Our target is a cupin domain-containing protein from Prochlorococcus. The site spans several strands and their neighboring loops, and the binder is an antibody Fv. Every structure and binding effect here is computed, and none is measured.

Here is the target: MQSTKQWDGNFLPHYPTSNAEITVLRITIPAGVNLPLHTHPVISAGVILQGTLQLTLQDGTTRLFNQGAALIETVNTVHTGKSLGPKDTVVLVFCAGSKHLPTTVQVKTQAL

And here is our starting binder: VH: QITLKESGPTLVKPTQTLTLTCTVSGFSLTLYHVHWIRQPPGKALEWLGVIFILGKKKYNAAFMSRLTITKDNSKNQVVLTMNNMDPVDTATYYCARSDIISMALDYWGQGTLVTVSS VL: DIQMTQSPSSLSASVGDRVTITCKASQDVYILLAWYQQKPGKAPKLLIYDATKLQTGVPDRFSGSGYGTDFTFTISSLQPEDIATYFCQQGHEFPTTFGQGTKLEIK

Structure prediction before any mutation:
């Protein structure tokens, strides 16, 4: 895969120009589990090593990634995910960020 | 405490436009999607469409030429408009909610029977 | 559109019996399958979501299993109040579609 666009169709931002930090994550999401709403302040790309991952934006936009699929994550856009089983979803993620930025920021939802 | 309630006319003449209002309580329309579903007497449920929390809509292609869904978050109202009604559109109409991720409909209104006849 | 086929279309069983209903999707829906109960003149009630998860407030005699295209709904010990029509719904793609239902009666 080669792209200037995130999985949601929007263009990637510029790469960081200072204090570069690469993070490599192996993430396991148990089958059936929903991720909390979150954003990524850094550019990241991943590959589904096992299982199936559904990603959803707040506007209802939804994409599904099966085993072997590659994806380019959204940057600073609120989204969530769901592990669709039957096996746990395992994702290998490469983040191109800066020492001053976390790779993931959870978003609070207002309770009724 | 979570409720949805459909209101509007129960009798509509052929070719007329149906307008139904779903009034919600106990949750915010900024946190849950609202769907419209109908059930003809003795038949299966038919999904009509959804309005997402940010206002984007999806409609069942079978109805999309006649169908409009809108909402007012501050009034807790979701409105269904369906043009050019026909006797085959006689059904109980429901509104129901889902969370941002799921299409599972955890709370439903009681439904309103709409009869289309001369 | 994804077609949902239920079987059987109707079922008669005794109190205390184990009841099993199946739902087949025409395409893979992963775990995105829900089960509903509908009593005459009432709105549907969600029982099971994500194929296997019990909705809050639903008795544990109700259960679901399956993945992909083949799903099973089970009542472990049928009760008199379980007289209803039961149906599945796929939530994988729009339009979300429903099975035609299984009418359950008690002998």
């Amino acid at each position: 895969m080669q792209s200037t666009k995130q999985w949601d169709g929007n263009f990637l931002p510029h790469y960081p120009t200072s204090n570069a930090e690469i993070t490599v994550l192996r993430i396991t999401i148990p089958a059936g589990v929903n991720l909390p709403l979150h954003t990524h302040p850094v550019i990241s790309a991943g590959v589904i090593l096992q299982g199936t991952l559904q990603l959803t934006l707040q506007d209802g936009t939804t994409r599904l990634f099966n085993q072997g699929a590659a994806l380019i994550e959204t940057v600073n856009t609120v989204h969530t995910g769901k592990s669709l089983g039957p096996k746990d979803t395992v994702v290998l993620v490469f983040c191109a960020g800066s020492k001053h930025l976390p790779t993931t920021v959870q978003v609070k939802t207002q309770a009724l | 405490q979570i409720t949805l309630k459909e209101s509007g006319p129960t009798l509509v003449k052929p070719t007329q436009t149906l307008t139904l209002t779903c009034t919600v309580s106990g949750f915010s329309l900024t946190l849950y999607h609202v769907h419209w579903i109908r059930q003809p007497p003795g038949k299966a449920l038919e999904w009509l469409g959804v309005i997402f929390i940010l206002g984007k809509k999806k409609y069942n292609a079978a109805f999309m030429s006649r169908l409009t869904i809108t909402k007012d978050n501050s009034k807790n109202q979701v409105v269904l408009t369906m043009n050019n009604m026909d006797p085959v559109d006689t059904a109980t109409y429901y509104c129901a909610r889902s969370d941002i991720i799921s299409m599972a409909l955890d709370y439903w209104g009681q439904g309103t029977l709409v009869t289309v006849s001369s | 559109d994804i077609q949902m086929t239920q079987s059987p279309s109707s079922l008669s069983a005794s109190v205390g019996d184990r009841v099993t209903i199946t739902c087949k999707a025409s395409q893979d829906v992963y775990i995105l399958l829900a089960w509903y109960q509908q009593k005459p003149g009432k709105a549907p009630k969600l029982l099971i979501y994500d194929a296997t998860k019990l909705q809050t407030g639903v008795p544990d005699r109700f259960s679901g299993s399956g993945y992909g295209t083949d799903f099973t709904f089970t009542i472990s010990s049928l009760q008199p109040e379980d007289i209803a029509t039961y149906f599945c719904q796929q939530g994988h793609e729009f339009p979300t579609t429903f099975g035609q239902g299984t009418k359950l009666e008690i002998k």

Numbering runs sequentially along each chain. Binder residues always carry the label heavy or light, and unlabelled residues are the target's. We compare each candidate with the best design so far, the reference.

Let's begin with heavy S28L in CDR-H1, where the serine has no lasting contact with the target. The swap is predicted to have a neutral influence on binding. Leucine reaches L112, but touching the target's very end apparently adds little, so serine stays.

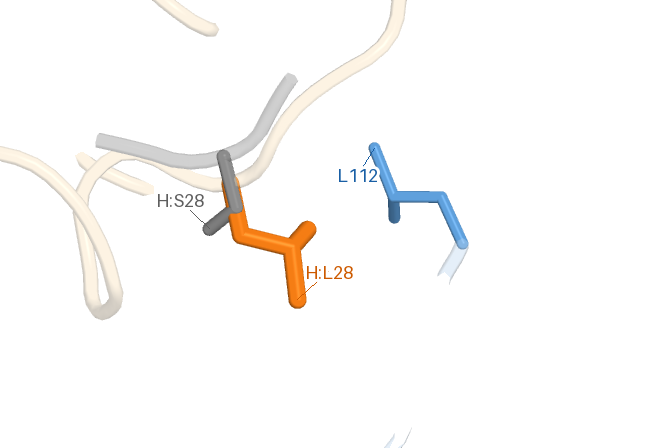
Heavy S28L near L112, with the old side chain gray, the new one orange and target residues blue. Only one of the repeated predictions is pictured each time, with dashes for its possible hydrogen bonds; the text counts only contacts that most of the models share.

Light D50T, in CDR-L2, replaces an aspartate that forms a salt bridge with K82. This is expected to be a far poorer binder than the reference. The candidate cannot be placed reliably on the target, plausibly because neutral threonine cannot supply the charge pairing.

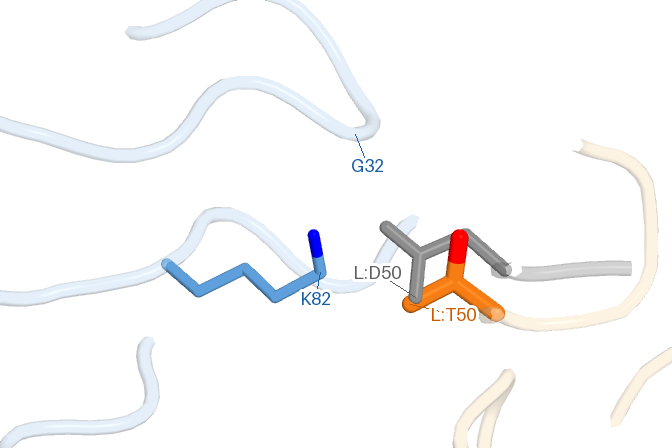
Light D50T beside G32 and K82.

Over in CDR-H2, heavy L54Y changes a leucine lying against Q58 and D59. A large impairment is probable. Tyrosine touches and hydrogen-bonds to Q58 but loses D59, while light K53 ends up near the similarly charged K82. Lost packing and repulsion may together outweigh the new bond.

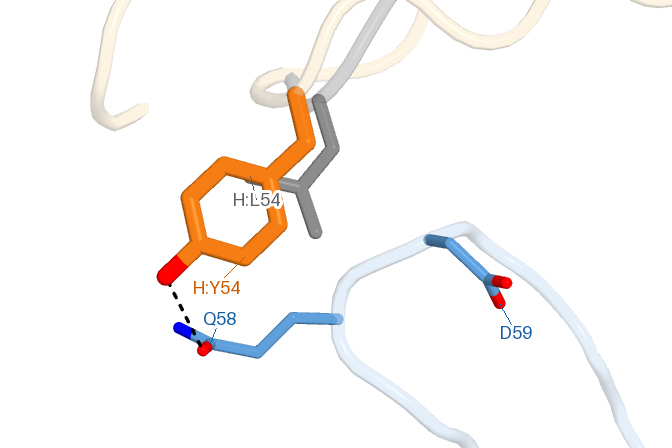
Heavy L54Y with Q58 and D59.

Now take heavy I101F in CDR-H3, where isoleucine rests against N34, T80 and K82. This swap is predicted to favor binding, and the candidate becomes our reference. Phenylalanine keeps N34 and T80, and its backbone hydrogen-bonds to K82, although light K53 stops packing against G32. The broad ring may fill this patch more fully.

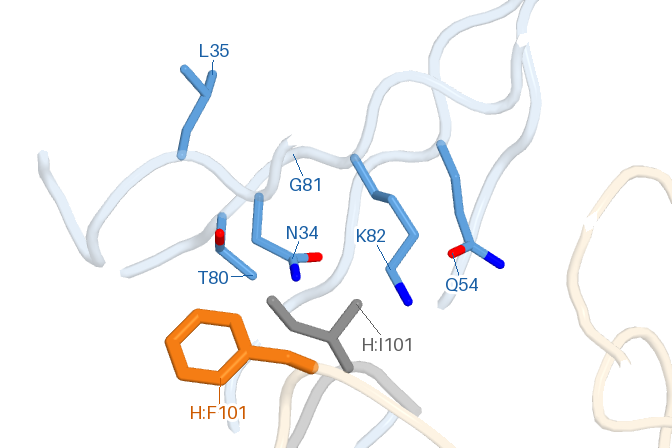
Heavy I101F among N34, L35, Q54, T80, G81 and K82.

Heavy F52M replaces a CDR-H2 ring that covers D59 and G60. The result is likely on par with the reference, so phenylalanine stays. Methionine holds only G60, and heavy F101 loses its backbone bond to K82, which suggests that this bond is not essential.

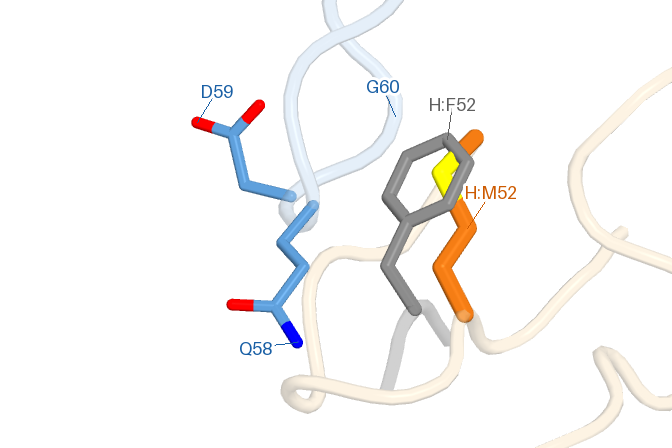
Heavy F52M alongside Q58, D59 and G60.

In CDR-L1, light Y30E changes a tyrosine lying across T52, L64 and L84. The probable result is a severe impairment. No dependable bound arrangement emerges, but we can infer that a charged carboxylate is a poor substitute for a ring beside two leucines.

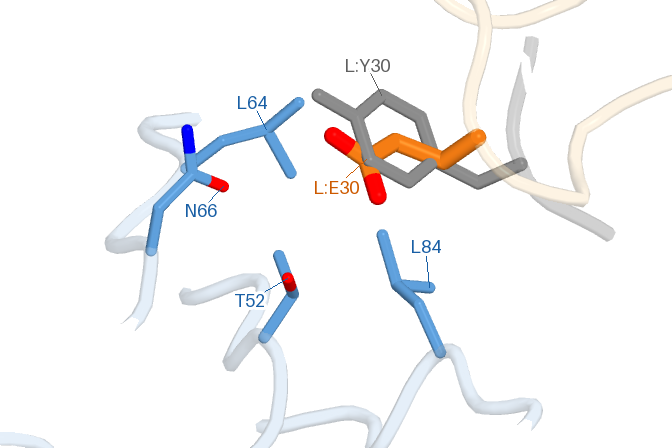
Light Y30E with T52, L64, N66 and L84.

Heavy K56N, in CDR-H2, replaces a lysine that touches D59 and hydrogen-bonds to T61. The swap is expected to disfavor binding. Asparagine still touches D59 and bonds to its backbone, but loses T61. Lysine's reach may matter here, as may its positive charge near an aspartate.

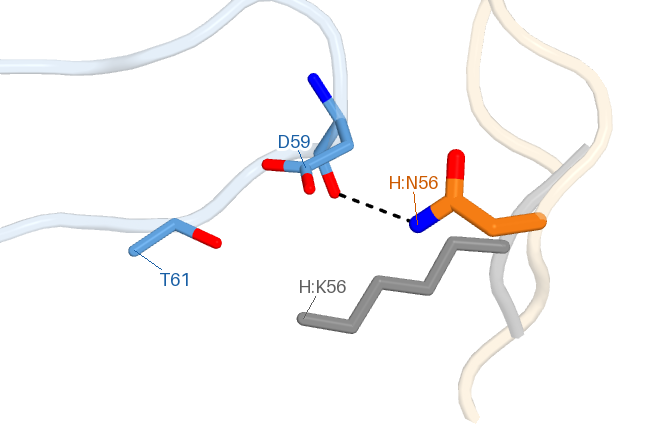
Heavy K56N next to D59 and T61.

Consider heavy D99S, at a CDR-H3 position with no persistent target contact. This is modelled as a better binder than the reference, and we carry it forward. Serine makes no stable contact either, yet heavy F101 now reaches L37 and light D50 gains packing against K82. The effect looks indirect: perhaps a smaller, uncharged residue lets the loop settle better.

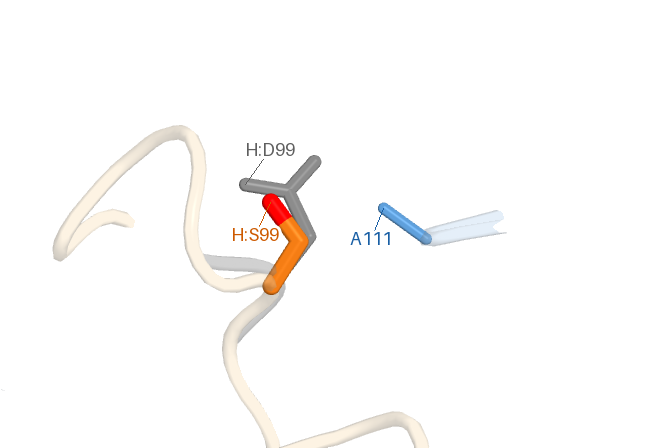
Heavy D99S shown with A111.

Light I31W puts tryptophan in CDR-L1, where isoleucine leans on L84. We can expect a large impairment. The modelling finds no convincing placement for this candidate, possibly because the double ring is too bulky for the space beside L84.

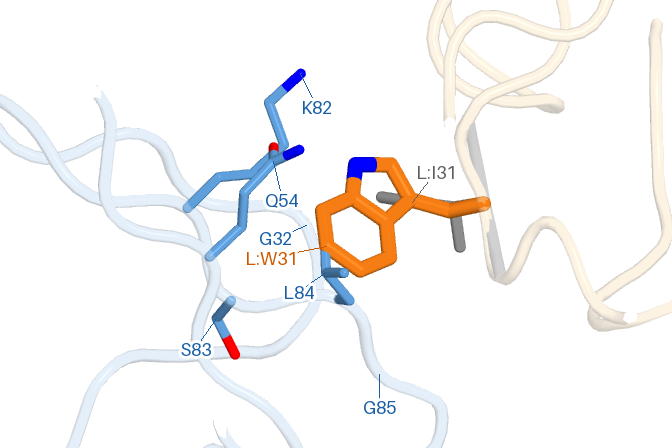
Light I31W laid onto the earlier design's pose, near G32, Q54, K82, S83, L84 and G85.

Heavy L31E brings a charge to CDR-H1, where leucine contacts Q110. Its computed influence on binding is neutral, and we keep leucine. Glutamate also lies against Q110, so this contact does not seem to need a hydrophobic side chain.

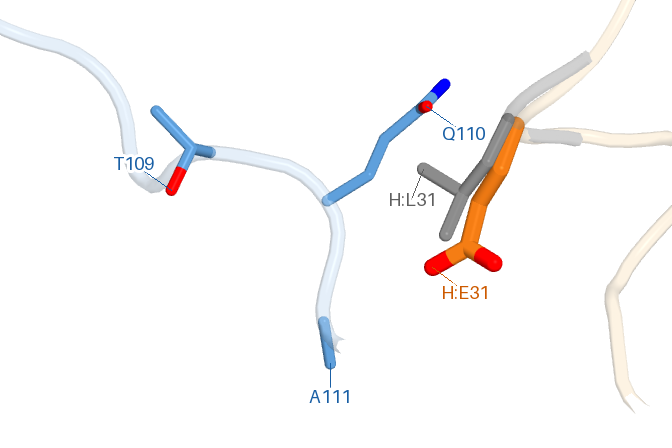
Heavy L31E beside T109, Q110 and A111.

Back in CDR-H2, heavy I53M changes an isoleucine that sits against Q58. The candidate is predicted to bind better than the reference and takes its place. Methionine keeps the same partner, while heavy I100 picks up T56. A flexible, unbranched chain may ease the fit of the neighboring loops, though the contacts alone don't settle it.

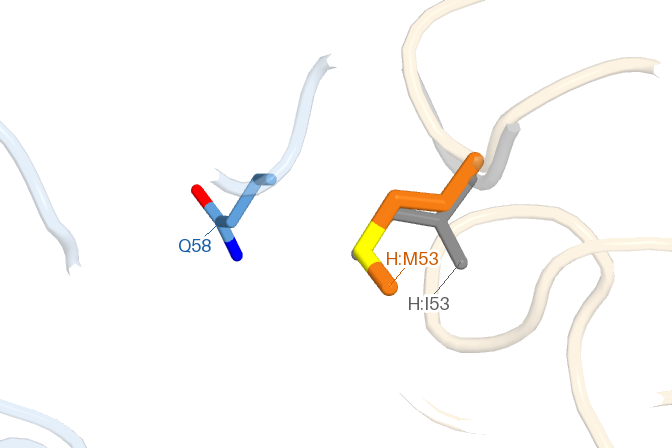
Heavy I53M against Q58.

Heavy S102D places an acid in CDR-H3, where serine only grazes K82. It is probably a wash, and the reference stands. Aspartate does form a salt bridge with K82, while heavy L31 loses Q110. Since light D50 already pairs with that lysine, a second acid may not repay the cost of shedding its water.

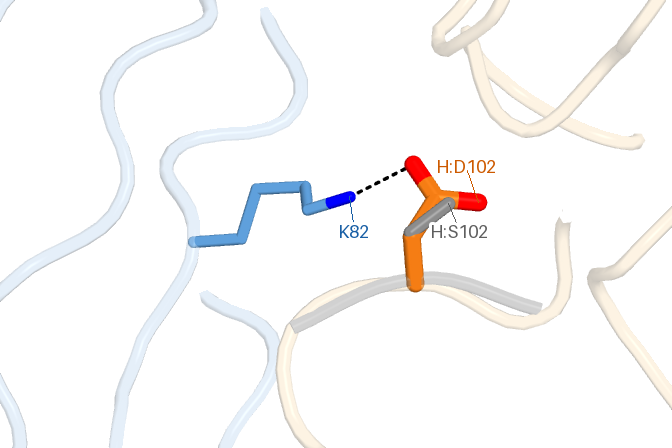
Heavy S102D with K82.

Heavy S102N gives that same serine, at the fringe of K82, a neutral replacement. The swap is predicted to leave binding about the same, so serine stays. Asparagine just brushes the lysine too, and the position seems indifferent among these small polar residues.

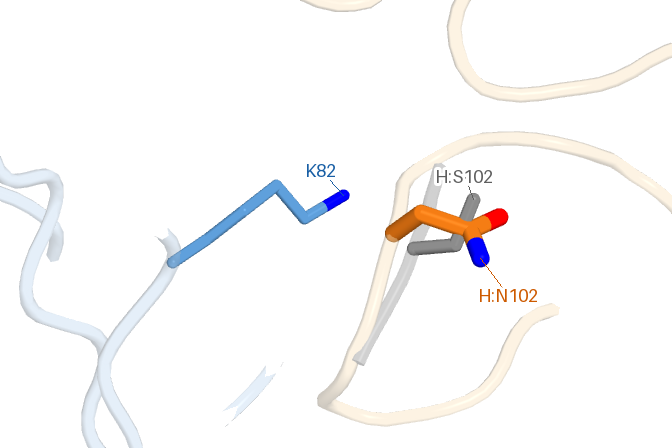
Heavy S102N near K82.

We return to light Y30E, now on a reference that also carries heavy D99S and heavy I53M. The tyrosine still covers T52, L64 and L84. The candidate is likely a poorer binder, though the predicted drop is less severe than before. This time glutamate can be placed, and it retains only L84, supporting the idea that the ring's wider coverage matters.

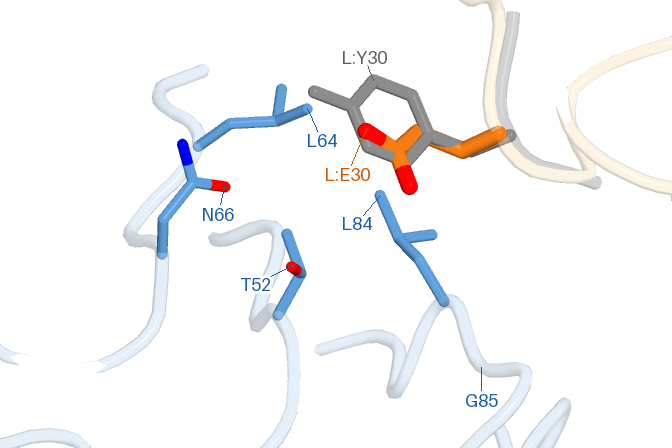
Light Y30E among T52, L64, N66, L84 and G85.

Heavy L31E also comes up on this reference, with leucine again touching Q110. It is a probable wash and is not kept. Here glutamate has no consistent contact at all, so the touch on Q110 appears dispensable.

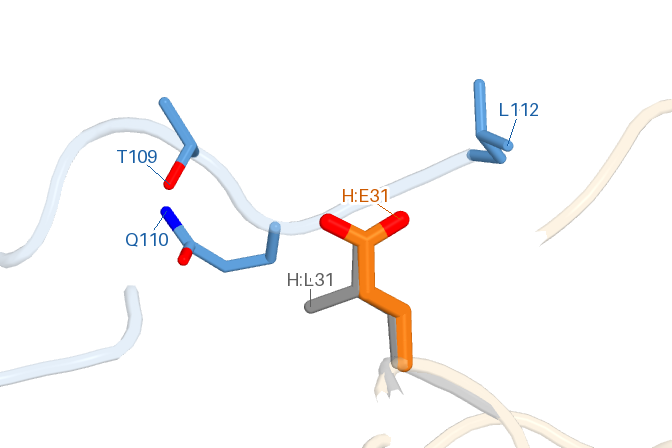
Heavy L31E with T109, Q110 and L112.

What about light Y30W, which puts a different aromatic where tyrosine meets T52, L64 and L84? The swap is predicted to disfavor binding strongly. It yields no trustworthy bound structure, so the reason is uncertain. With glutamate and tryptophan both faring worse, the position seems to need something close to tyrosine in size and shape.

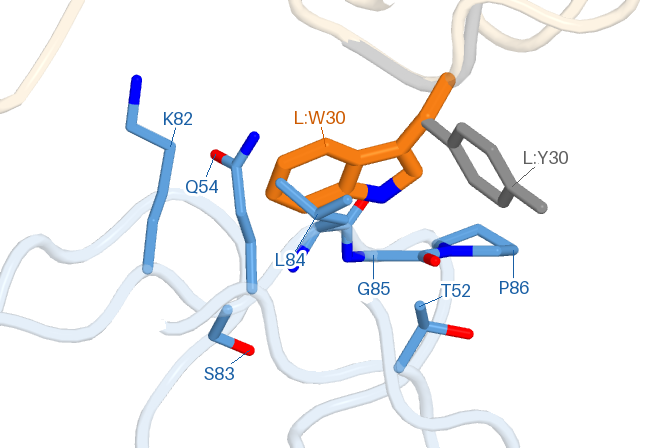
Light Y30W laid onto the earlier design's pose, near T52, Q54 and K82 through P86.

The best design overall therefore combines heavy I101F, heavy D99S and heavy I53M. It is predicted to bind far better than the start, and its interface is modelled with confidence.

Here is its sequence: VH: QITLKESGPTLVKPTQTLTLTCTVSGFSLTLYHVHWIRQPPGKALEWLGVIFMLGKKKYNAAFMSRLTITKDNSKNQVVLTMNNMDPVDTATYYCARSSIFSMALDYWGQGTLVTVSS VL: DIQMTQSPSSLSASVGDRVTITCKASQDVYILLAWYQQKPGKAPKLLIYDATKLQTGVPDRFSGSGYGTDFTFTISSLQPEDIATYFCQQGHEFPTTFGQGTKLEIK

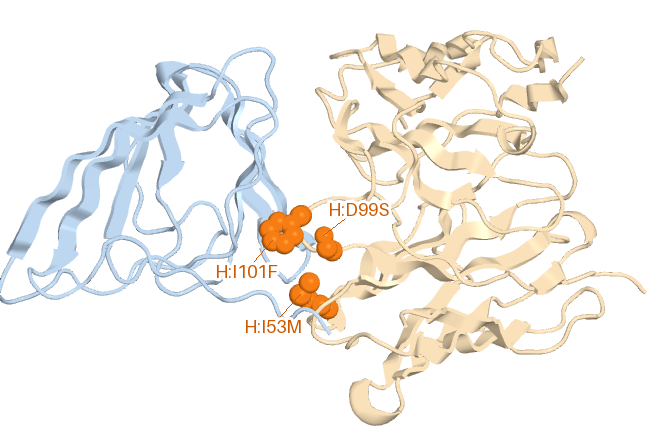
The whole final complex, with the target pale blue, the binder pale orange and side chains that differ from the start as orange spheres.

So what does this target want? On the light chain, the predictions favor an acid at light 50 to pair with K82, tyrosine at light 30 across T52, L64 and L84, and a compact hydrophobic residue at light 31 against L84. Light L32 and light Y67 also contact this stretch, though neither is varied here.

On the heavy chain, they favor phenylalanine at heavy 101 over N34, L37 and T80, next to the broadly packed heavy I100, with a small, neutral serine at heavy 99. Along Q58 to T61, they prefer methionine at heavy 53, leucine at heavy 54 and lysine at heavy 56, while heavy 52 accepts phenylalanine or methionine.

The predictions argue against tryptophan at light 30 or light 31, tyrosine at heavy 54, an acid at light 30, and giving up the charged residues at light 50 or heavy 56. They see little to gain from the swaps at heavy 28, heavy 31 and heavy 102, even when a new contact or salt bridge appears.